Designing a minibinder against a PglD N-terminal domain-containing protein

The surface that the binder covers on this PglD N-terminal domain-containing protein consists of one face of a helix and several neighbouring loops. Aromatic and small nonpolar side chains lie there alongside exposed backbone groups and charged residues. The binder is a helical miniprotein of 65 residues. All structures and changes in binding described here come from computation, not from experiment.

Target sequence: MTRANRLILLGAGGHAKVIAELARAAGWQIAGFLAPRNDRGEENLGAPLLGDGADLTADPSWLEQNDLFPAIGEGEIRWREFVRLAAAGARVPSLIHPSAIVSPSARIEAGAVVMAGAIIQADSVVGPAAIINTGAQVDHDCTIGAGSMIAPGAVLCGAVHVGDHAFVGAGAVLVPGIHIGRGAFVGAGTTVVNDLSEGTQLKASRRSQVAPIAE

Starting binder sequence: MSEIKRLIEIVIKLLKKKNVEDAEYYIHVLEYVLKSSKNSDKSDREIAEKLKVILKELKEDEKKQ

Here is the predicted structure of the unmutated complex.
């Protein structure tokens, strides 16, 4: 089923380019973008600059005729802008790349994006403004917190909980049933076998321990 | 005015109009915003719970025809 959907993006950087391509592939029309003055943004997004976005009510047609989306990679900024959009009365959709495989029992919340090649299995919940990045795999019964990042190629096994604003680095592996606390950071390529408390930073340094699977 | 209070105002306006679908959307967003806030105001959480009750009552009234 297809309906004509119009989208205004907040942001004009590298992440916004990916979002614009994803949105078009999913059937959205990119009506324009909002960002501080940016001479290269129109070329990057293939869409007109509509304003700086400081006052979301500057043109009533923005919210009346469009959904808005925080196309911002940095999680703290993305979450803040998501909240600002919603508080202005904007509708903020979820965006799902057509090549993603999303279980019909999964729930993808407002402002979340599921990138190309990602897989989301049964009964998992992706919180608002979260990013399930390129090729990431989220198995059954996972909960992905608001504003969090599951970076490219990360693997979450069954029943994993990722807290709000957490960052799971590219290619990380989270074993079944673990809890990653609010705001925790998992470095790229790390295999995580124990719960991480709120705010813990587990970086993939040369001294990081990656526990091999014995079986 | 904080974003939480603006969201509350939006929900109140939508409930007064009996716009159940849109009110439910913003209540859901509000709940996530409150959960994500490190030091959310206790009165705002209490107001949000009351709004959820009102939404539930409106949804039940719609089913009664």
């Amino acid at each position: 089923m297809t309906r004509a959907n119009r989208l205004i993006l907040l942001g004009a950087g590298g992440h916004a380019k990916v979002i614009a391509e994803l949105a078009r592939a999913a059937g959205w029309q990119i009506a324009g973008f909002l960002a501080p003055r940016n001479d290269r943004g129109e070329e990057n997004l293939g869409a007109p600059l509509l304003g700086d976005g400081a006052d979301l009510t500057a043109d009533p047609s923005w919210l009346e005729q469009n959904d808005l989306f925080p196309a911002i990679g940095e999680g703290e900024i993305r979450w803040r802008e998501f909240v600002r959009l919603a508080a202005a009365g904007a509708r903020v959709p979820s965006l799902i790349h057509p090549s993603a495989i999303v279980s019909p029992s999964a729930r993808i919340e407002a402002g979340a994006v599921v990138m190309a090649g990602a897989i989301i299995q049964a009964d998992s919940v992706v919180g608002p403004a979260a990013i399930i990045n390129t090729g990431a795999q989220v198995d059954h019964d996972c909960t992905i917190g608001a504003g969090s990042m599951i970076a490219p190629g990360a693997v979450l096994c069954g029943a994993v909980h990722v807290g709000d604003h957490a960052f799971v680095g590219a290619g990380a592996v989270l074993v079944p049933g673990i809890h990653i606390g609010r705001g925790a950071f998992v470095g790229a390529g790390t295999t995580v076998v124990n719960d991480l408390s709120e705010g813990t930073q587990l970086k993939a340094s040369r001294r990081s321990q990656v526990a091999p699977i014995a079986e | 005015m904080s974003e939480i209070k603006r969201l509350i105002e939006i929900v109140i306006k939508l409930l007064k109009k009996k716009n159940v679908e849109d009110a439910e959307y913003y209540i859901h967003v509000l709940e996530y915003v409150l959960k994500s806030s490190k030091n959310s105001d206790k009165s705002d959480r209490e107001i949000a719970e009351k709004l959820k009750v009102i939404l539930k009552e409106l949804k039940e009234d719609e089913k009664k025809q």

At the start, the binder's first helix rests against target Val83, Ala86 and Ala87. Its second helix runs across the loops, from target Arg91 at one end to Asp164 and Arg182 at the other. Each round makes one or more substitutions in the template, meaning the best design so far, and compares the variant with it.

Round 1. What does I10N do in the binder's first helix?

Result: The variant is a much poorer predicted binder. Ile10 rests against target Ala87, whereas the polar Asn10 only grazes Ala86 and Gly89. Binder Tyr25 also loses contact with target Arg91. Losing nonpolar cover over Ala87 may be part of the cost in this template, which stays unchanged.

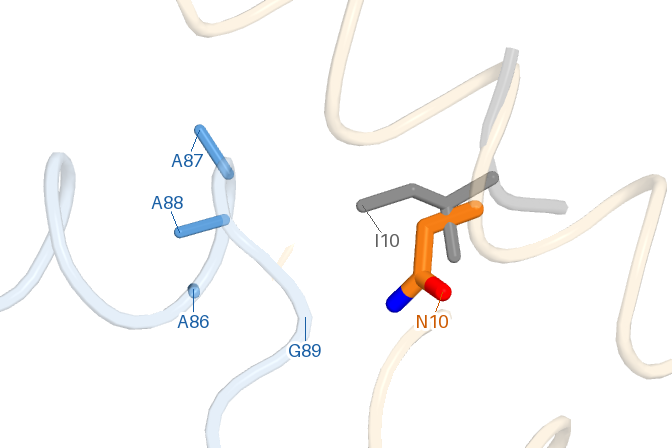
I10N near target Ala86, Ala87 and Gly89, with the old side chain in gray, the new one in orange and target residues in blue. Here and below, any dashes link polar atoms that lie close in one sampled model; the discussion ignores those that don't recur across predictions.

Round 2. How does Y32W, in the second helix, compare?

Result: This is a better predicted binder, and it becomes the template. Tyr32 lies against target Glu109, Gly127 and Pro128. Trp32 keeps these contacts and extends to Ala146, so its broader ring probably covers this patch more fully. Binder Lys38 also comes up against target Arg182, although both are positively charged.

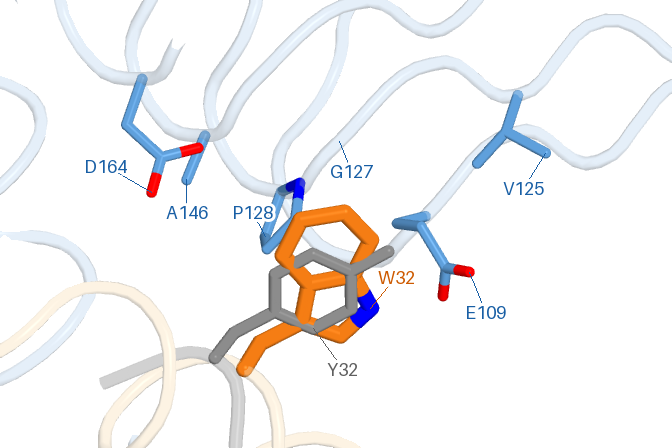
Y32W among target Glu109, Val125, Gly127, Pro128, Ala146 and Asp164.

Round 3. What follows from S36V, near the end of the second helix?

Result: S36V gives a much poorer predicted binder and is dropped. Ser36 touches target Trp79 and hydrogen-bonds to Asp164 and His165, while its backbone bonds to Arg182. Valine has no hydroxyl to offer these polar partners, a plausible reason for the decline. The variant cannot be placed reliably on the target, so its own contacts are unknown.

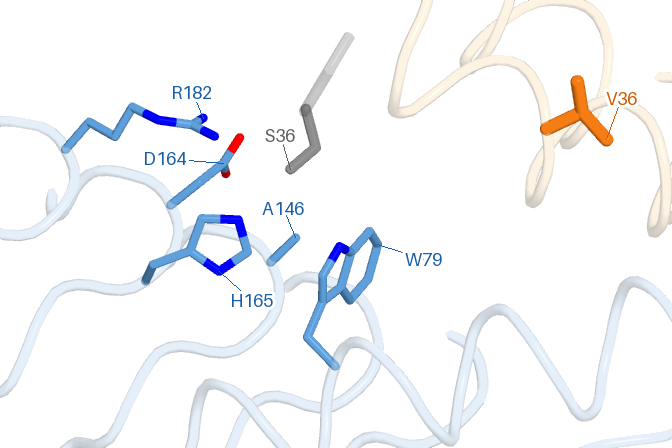
S36V laid onto the earlier design's pose, beside target Trp79, Asp164, His165 and Arg182.

Round 4. What is the effect of E3Y, at the start of the first helix?

Result: Predicted binding is about the same, so Glu3 stays. Glutamate touches target Val83 and Ala87, and tyrosine adds Arg84 to these. Extra contact at this end of the helix appears to count for little.

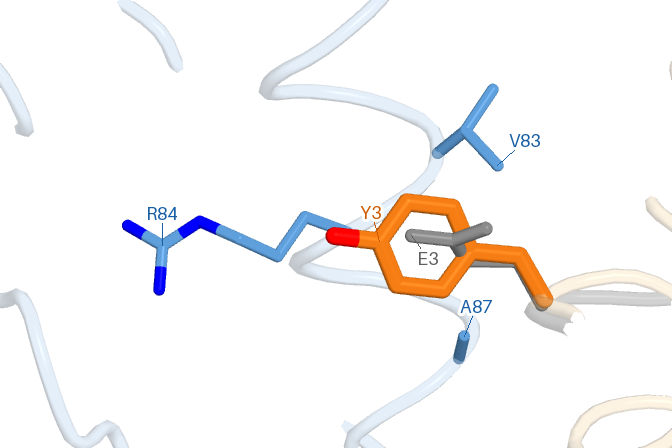
E3Y beside target Val83, Arg84 and Ala87.

Round 5. How does the pair R6M/Y25H fare?

Result: Together they make a much poorer predicted binder, and neither is kept. In the template, Arg6 touches target Ala87. Tyr25 lies against target Arg91 and Ala110 and hydrogen-bonds to the backbone of Val92, which the shorter histidine may be unable to reach. The variant has no dependable modelled position, and this round cannot separate the two substitutions.

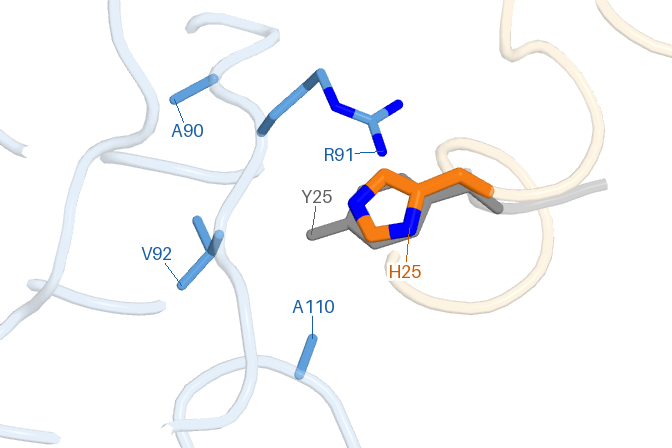
Y25H with target Ala90, Arg91, Val92 and Ala110.

Round 6. What happens with I10N/Y25H?

Result: The variant is a poorer predicted binder, and the template stands. Asn10 trades the nonpolar contact of isoleucine for a hydrogen bond to the backbone of target Ala87. His25 only brushes Ala110, without the tyrosine's links to Arg91 and Val92. Elsewhere, binder Glu3 gains contact with target Arg84, and binder Ser36 loses its bond to Asp164. The new interactions do not seem to repay the losses.

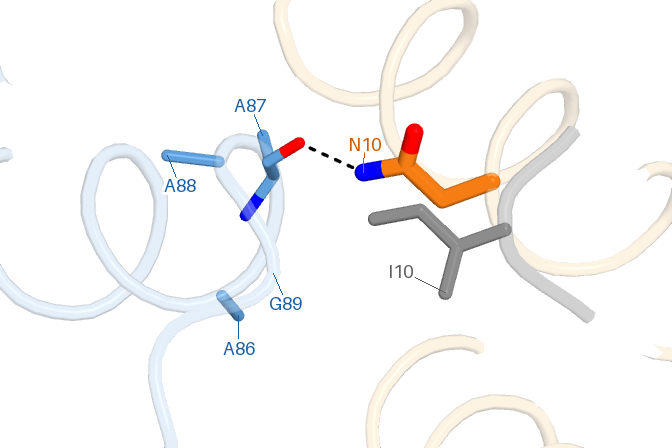
I10N beside target Ala86, Ala87, Ala88 and Gly89.

Round 7. What does S36M bring?

Result: A much poorer predicted binder emerges, with no trustworthy placement on the target, and Ser36 stays. Methionine is long and flexible where valine is short and branched, yet the outcome is alike. Neither can reproduce serine's hydrogen bonds to target Asp164 and His165, which suggests that the hydroxyl matters.

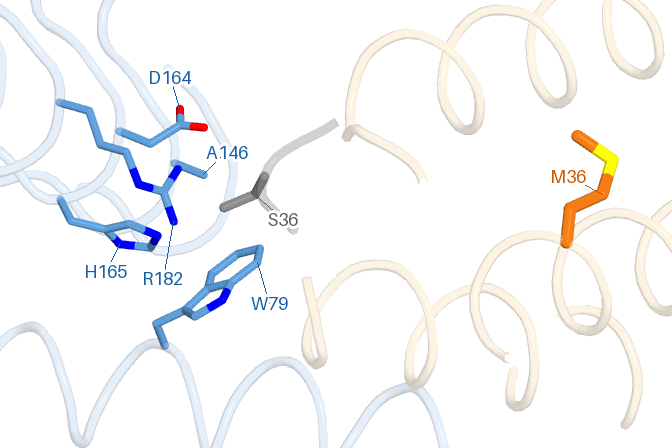
S36M laid onto the earlier design's pose, near target Trp79, Asp164, His165 and Arg182.

Round 8. How does I10N/V29I compare?

Result: The pair yields a better predicted binder, and both substitutions join Trp32 in the template. Val29 touches target Phe82, and isoleucine, one carbon larger, reaches Ala86 as well. Asn10 gives up isoleucine's close contact with Ala87 and only skims Ala86, Ala87 and Gly89.

The surroundings shift too. Binder Tyr26 gains contact with target Ala86 and Ala90, and binder Glu3 moves from Val83 to Arg84, while binder Arg6 and Tyr25 ease away from Ala87 and Ala110, respectively. Tighter packing around Ala86 is a plausible explanation. Since I10N alone hurts in round 1, it is tempting to credit V29I, but that template differs and V29I is not tested alone.

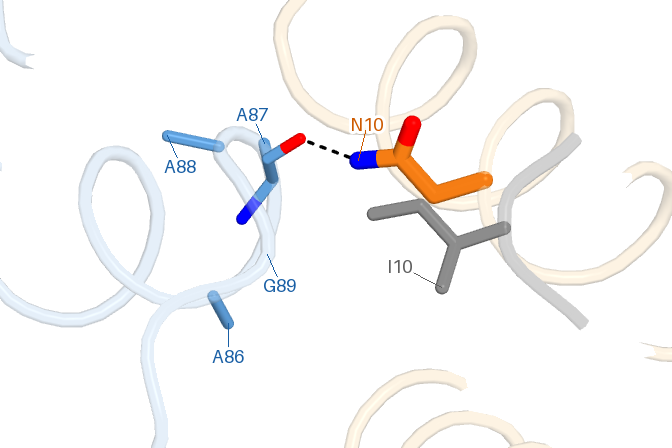
I10N next to target Ala86, Ala87, Ala88 and Gly89.

Round 9. What comes of Y26F, in the second helix?

Result: The variant is a comparable predicted binder, and Tyr26 is retained. Phenylalanine keeps the ring contacts with target Ala86, Gly89 and Ala90 but loses the hydrogen bonds to the backbone of Gly89 and Ala90. The ring seems to do most of the work, perhaps because water can satisfy those backbone groups equally well.

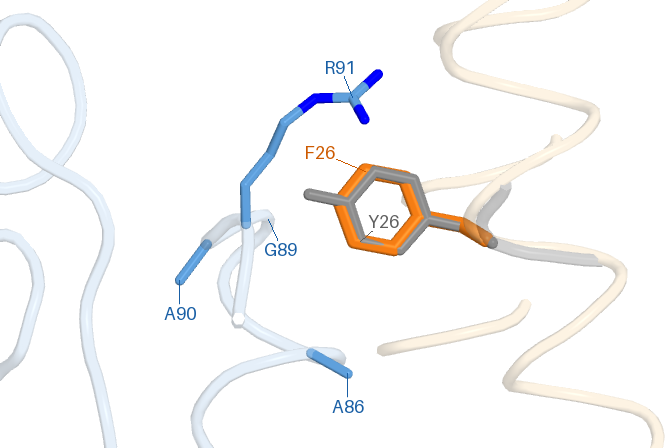
Y26F against target Ala86, Gly89, Ala90 and Arg91.

Round 10. What does R6M do alone?

Result: Predicted binding hardly changes, so the template keeps Arg6. Arginine now only grazes target Ala87, while methionine settles against it, and binder Glu3 regains Val83. This tolerance points toward Y25H as the trouble in round 5, although the template has changed since then.

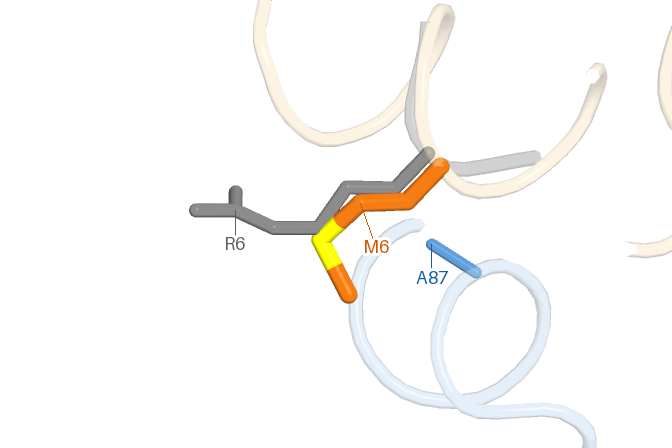
R6M beside target Ala87.

Round 11. How does H28R, in the second helix, fare?

Result: It is neither a better nor a poorer predicted binder, and His28 stays. In this template, histidine touches and hydrogen-bonds to target Glu109. Arginine keeps the contact, loses the bond and brings its positive charge near target Arg107. Binder Tyr25 and Ile29 gain contact with target Ala110 and Glu3 with Val83, while Tyr26 loses its packing against Ala90. These changes may offset one another.

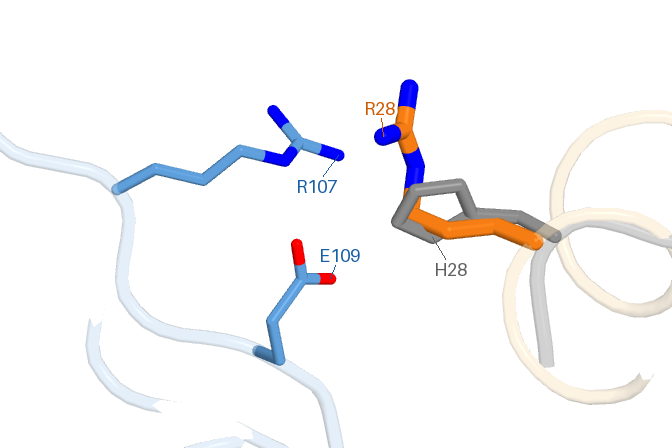
H28R between target Arg107 and Glu109.

Round 12. What is the outcome of Y25H/K38R?

Result: This variant is a poorer predicted binder and is set aside. His25 again only brushes target Ala110, giving up the contact with Arg91 and the bond to the Val92 backbone. Binder Tyr26 loosens from Ala90, and Glu3 gains Val83. In the loop after the second helix, Arg38 behaves like Lys38, lying against target Arg182 and forming a salt bridge with Glu198. The contacts therefore suggest position 25 as the likelier cause.

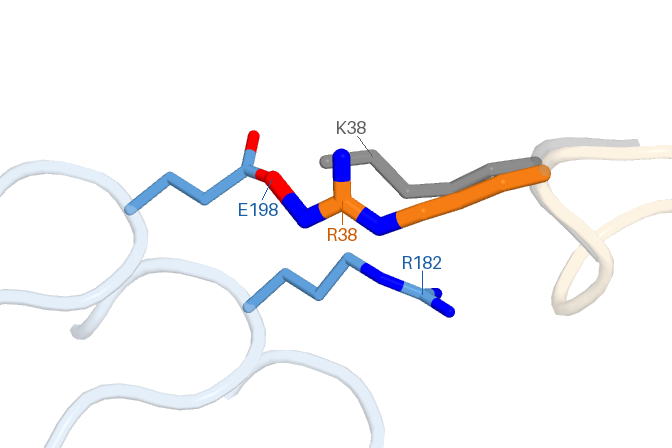
K38R with target Arg182 and Glu198.

Round 13. What happens with N10I/S36F?

Result: The combination is a much poorer predicted binder, and neither substitution is carried forward. The restored Ile10 again rests against target Ala87. Phe36 touches target Trp79, Ala146, Asp164 and Arg182 and keeps the backbone bond to Arg182, but serine's bonds to Asp164 and His165 are gone. Among other shifts, binder Trp32 loses a contact it has in this template with target Val125. N10I may contribute, but the outcome fits the earlier hints that nonpolar bulk cannot replace the hydroxyl at position 36.

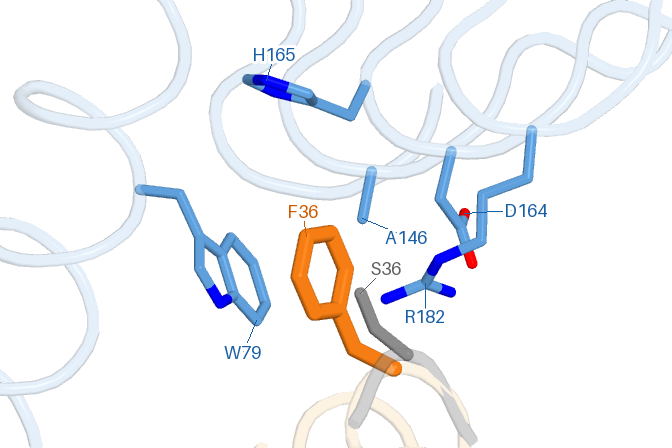
S36F among target Trp79, Ala146, Asp164, His165 and Arg182.

Round 14. How does K38R/E60A compare?

Result: Predicted binding stays roughly level, and the template is unchanged. Arg38 preserves lysine's salt bridge to target Glu198 and its contact with Arg182. Position 60, in the binder's third helix, makes no lasting contact with the target as either glutamate or alanine. This strengthens the inference that Y25H causes the decline in round 12.

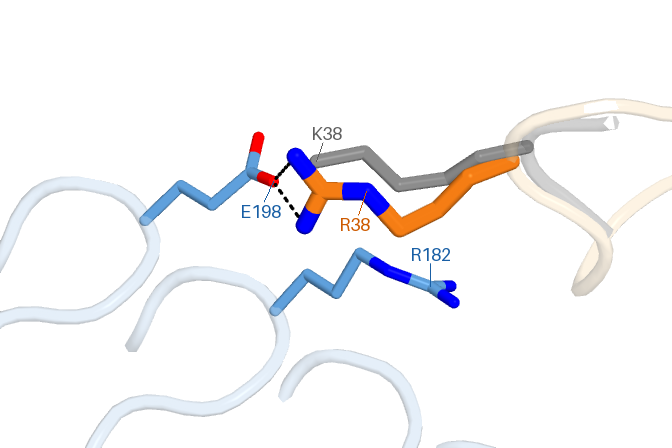
K38R beside target Arg182 and Glu198.

Round 15. What is the effect of Y25L?

Result: Leucine makes a poorer predicted binder, so Tyr25 remains. Where tyrosine lies against target Arg91 and bonds to the Val92 backbone, leucine finds no stable partner. Binder Tyr26, Ile29 and Trp32 also lose their packing against target Ala90, Ala86 and Val125, respectively. Tyrosine may thus help to seat the whole second helix.

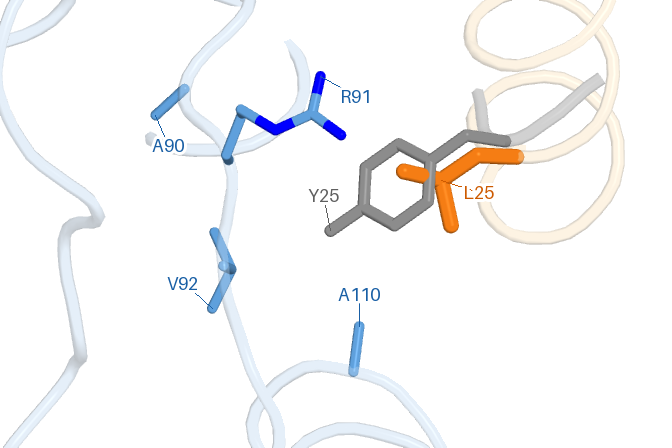
Y25L near target Ala90, Arg91, Val92 and Ala110.

Round 16. What does K35R do in the second helix?

Result: The variant is an equivalent predicted binder, and Lys35 is kept. Both lysine and arginine form a salt bridge with target Asp164, so either long, positive side chain appears to serve.

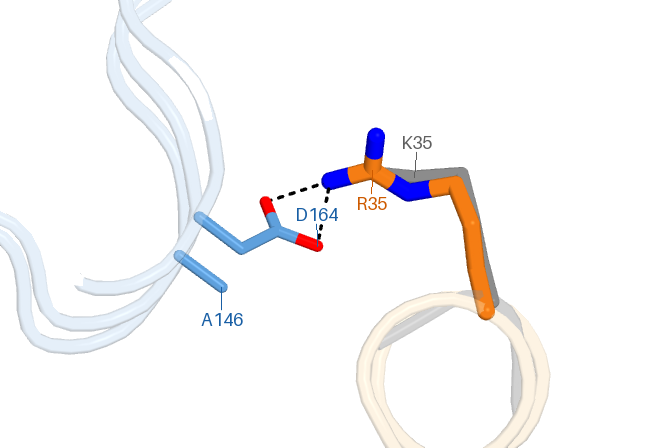
K35R beside target Ala146 and Asp164.

Round 17. What follows from L7A/Y25F?

Result: The pair produces a much poorer predicted binder and is dropped. Leu7 covers target Ala86 and Ala87, while alanine reaches only Ala87. Phe25 has no hydroxyl for the Val92 backbone and lies against Ala110 instead of Arg91. Binder Asp22 loses its salt bridge to Arg91, and Tyr26 and Ile29 loosen from Ala90 and Ala86, respectively. Either substitution could be responsible, or both.

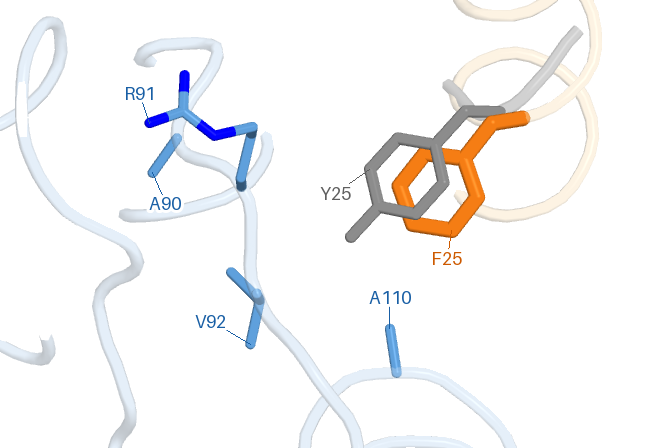
Y25F with target Ala90, Arg91, Val92 and Ala110.

Round 18. How does L7Y fare?

Result: Here the variant is a much poorer predicted binder, and Leu7 stays. Tyrosine touches target Ala86 and Ala87 just as leucine does, so its own contacts do not explain the decline. Elsewhere, binder Glu3 leaves Ala87, Ile29 shifts from Ala86 to Ala110, and Ser36 loses its bond to His165. The larger ring may push the binder out of its seating.

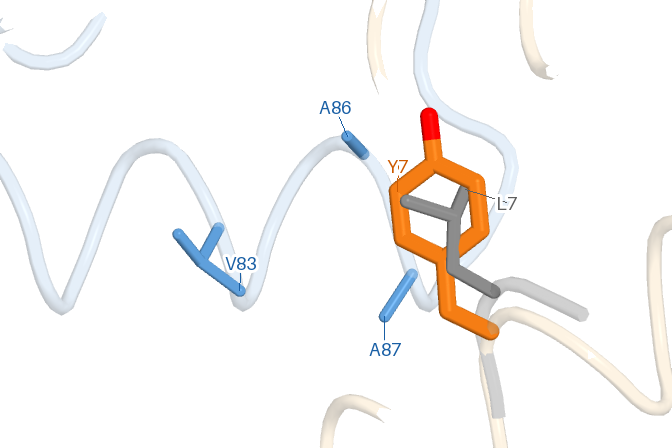
L7Y against target Val83, Ala86 and Ala87.

The best design overall is the template from round 8, carrying I10N/V29I/Y32W. It is a much better predicted binder than the starting design, and its interface is modelled with confidence.

Final binder sequence: MSEIKRLIENVIKLLKKKNVEDAEYYIHILEWVLKSSKNSDKSDREIAEKLKVILKELKEDEKKQ

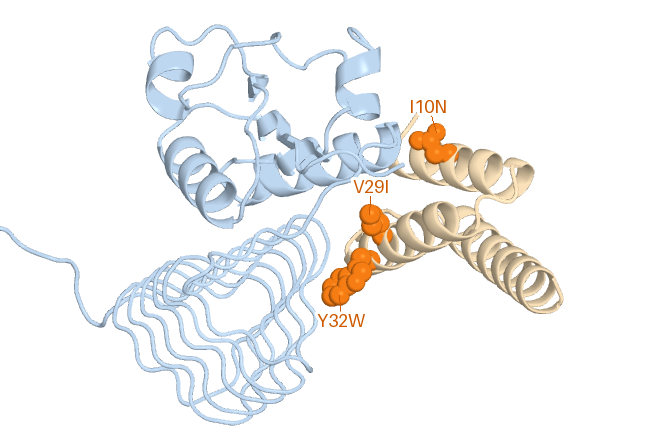
The whole final complex, with the target in pale blue, the binder in pale orange and the side chains that differ from the start as orange spheres.

For this target, the predictions favor an interface carried mainly by the binder's second helix. They favor tryptophan at position 32, spread over target Glu109, Val125, Gly127, Pro128 and Ala146. Position 36 does best as serine, whose hydroxyl bonds to Asp164 and His165. Position 25 does best as tyrosine, reaching both Arg91 and the Val92 backbone, while at position 26 a ring suffices with or without the hydroxyl.

Against the target helix, the favored design uses medium-sized nonpolar side chains: Leu7 over Ala86 and Ala87, Ile29 over Phe82 and Ala86, and Val33 over Trp79 and Val83. The support for Ile29 and Asn10 applies to the pair, and Val33 is untested. Salt bridges join binder Asp22, Lys35 and Lys38 to target Arg91, Asp164 and Glu198, respectively, and arginine appears to serve for either lysine. Positions 3, 6, 28 and 60 tolerate the substitutions tried without a predicted gain.

The predictions argue against nonpolar replacements for Ser36, shorter side chains at position 25 and a bulky ring at position 7, and they counsel caution about shrinking Leu7 or introducing Asn10 alone.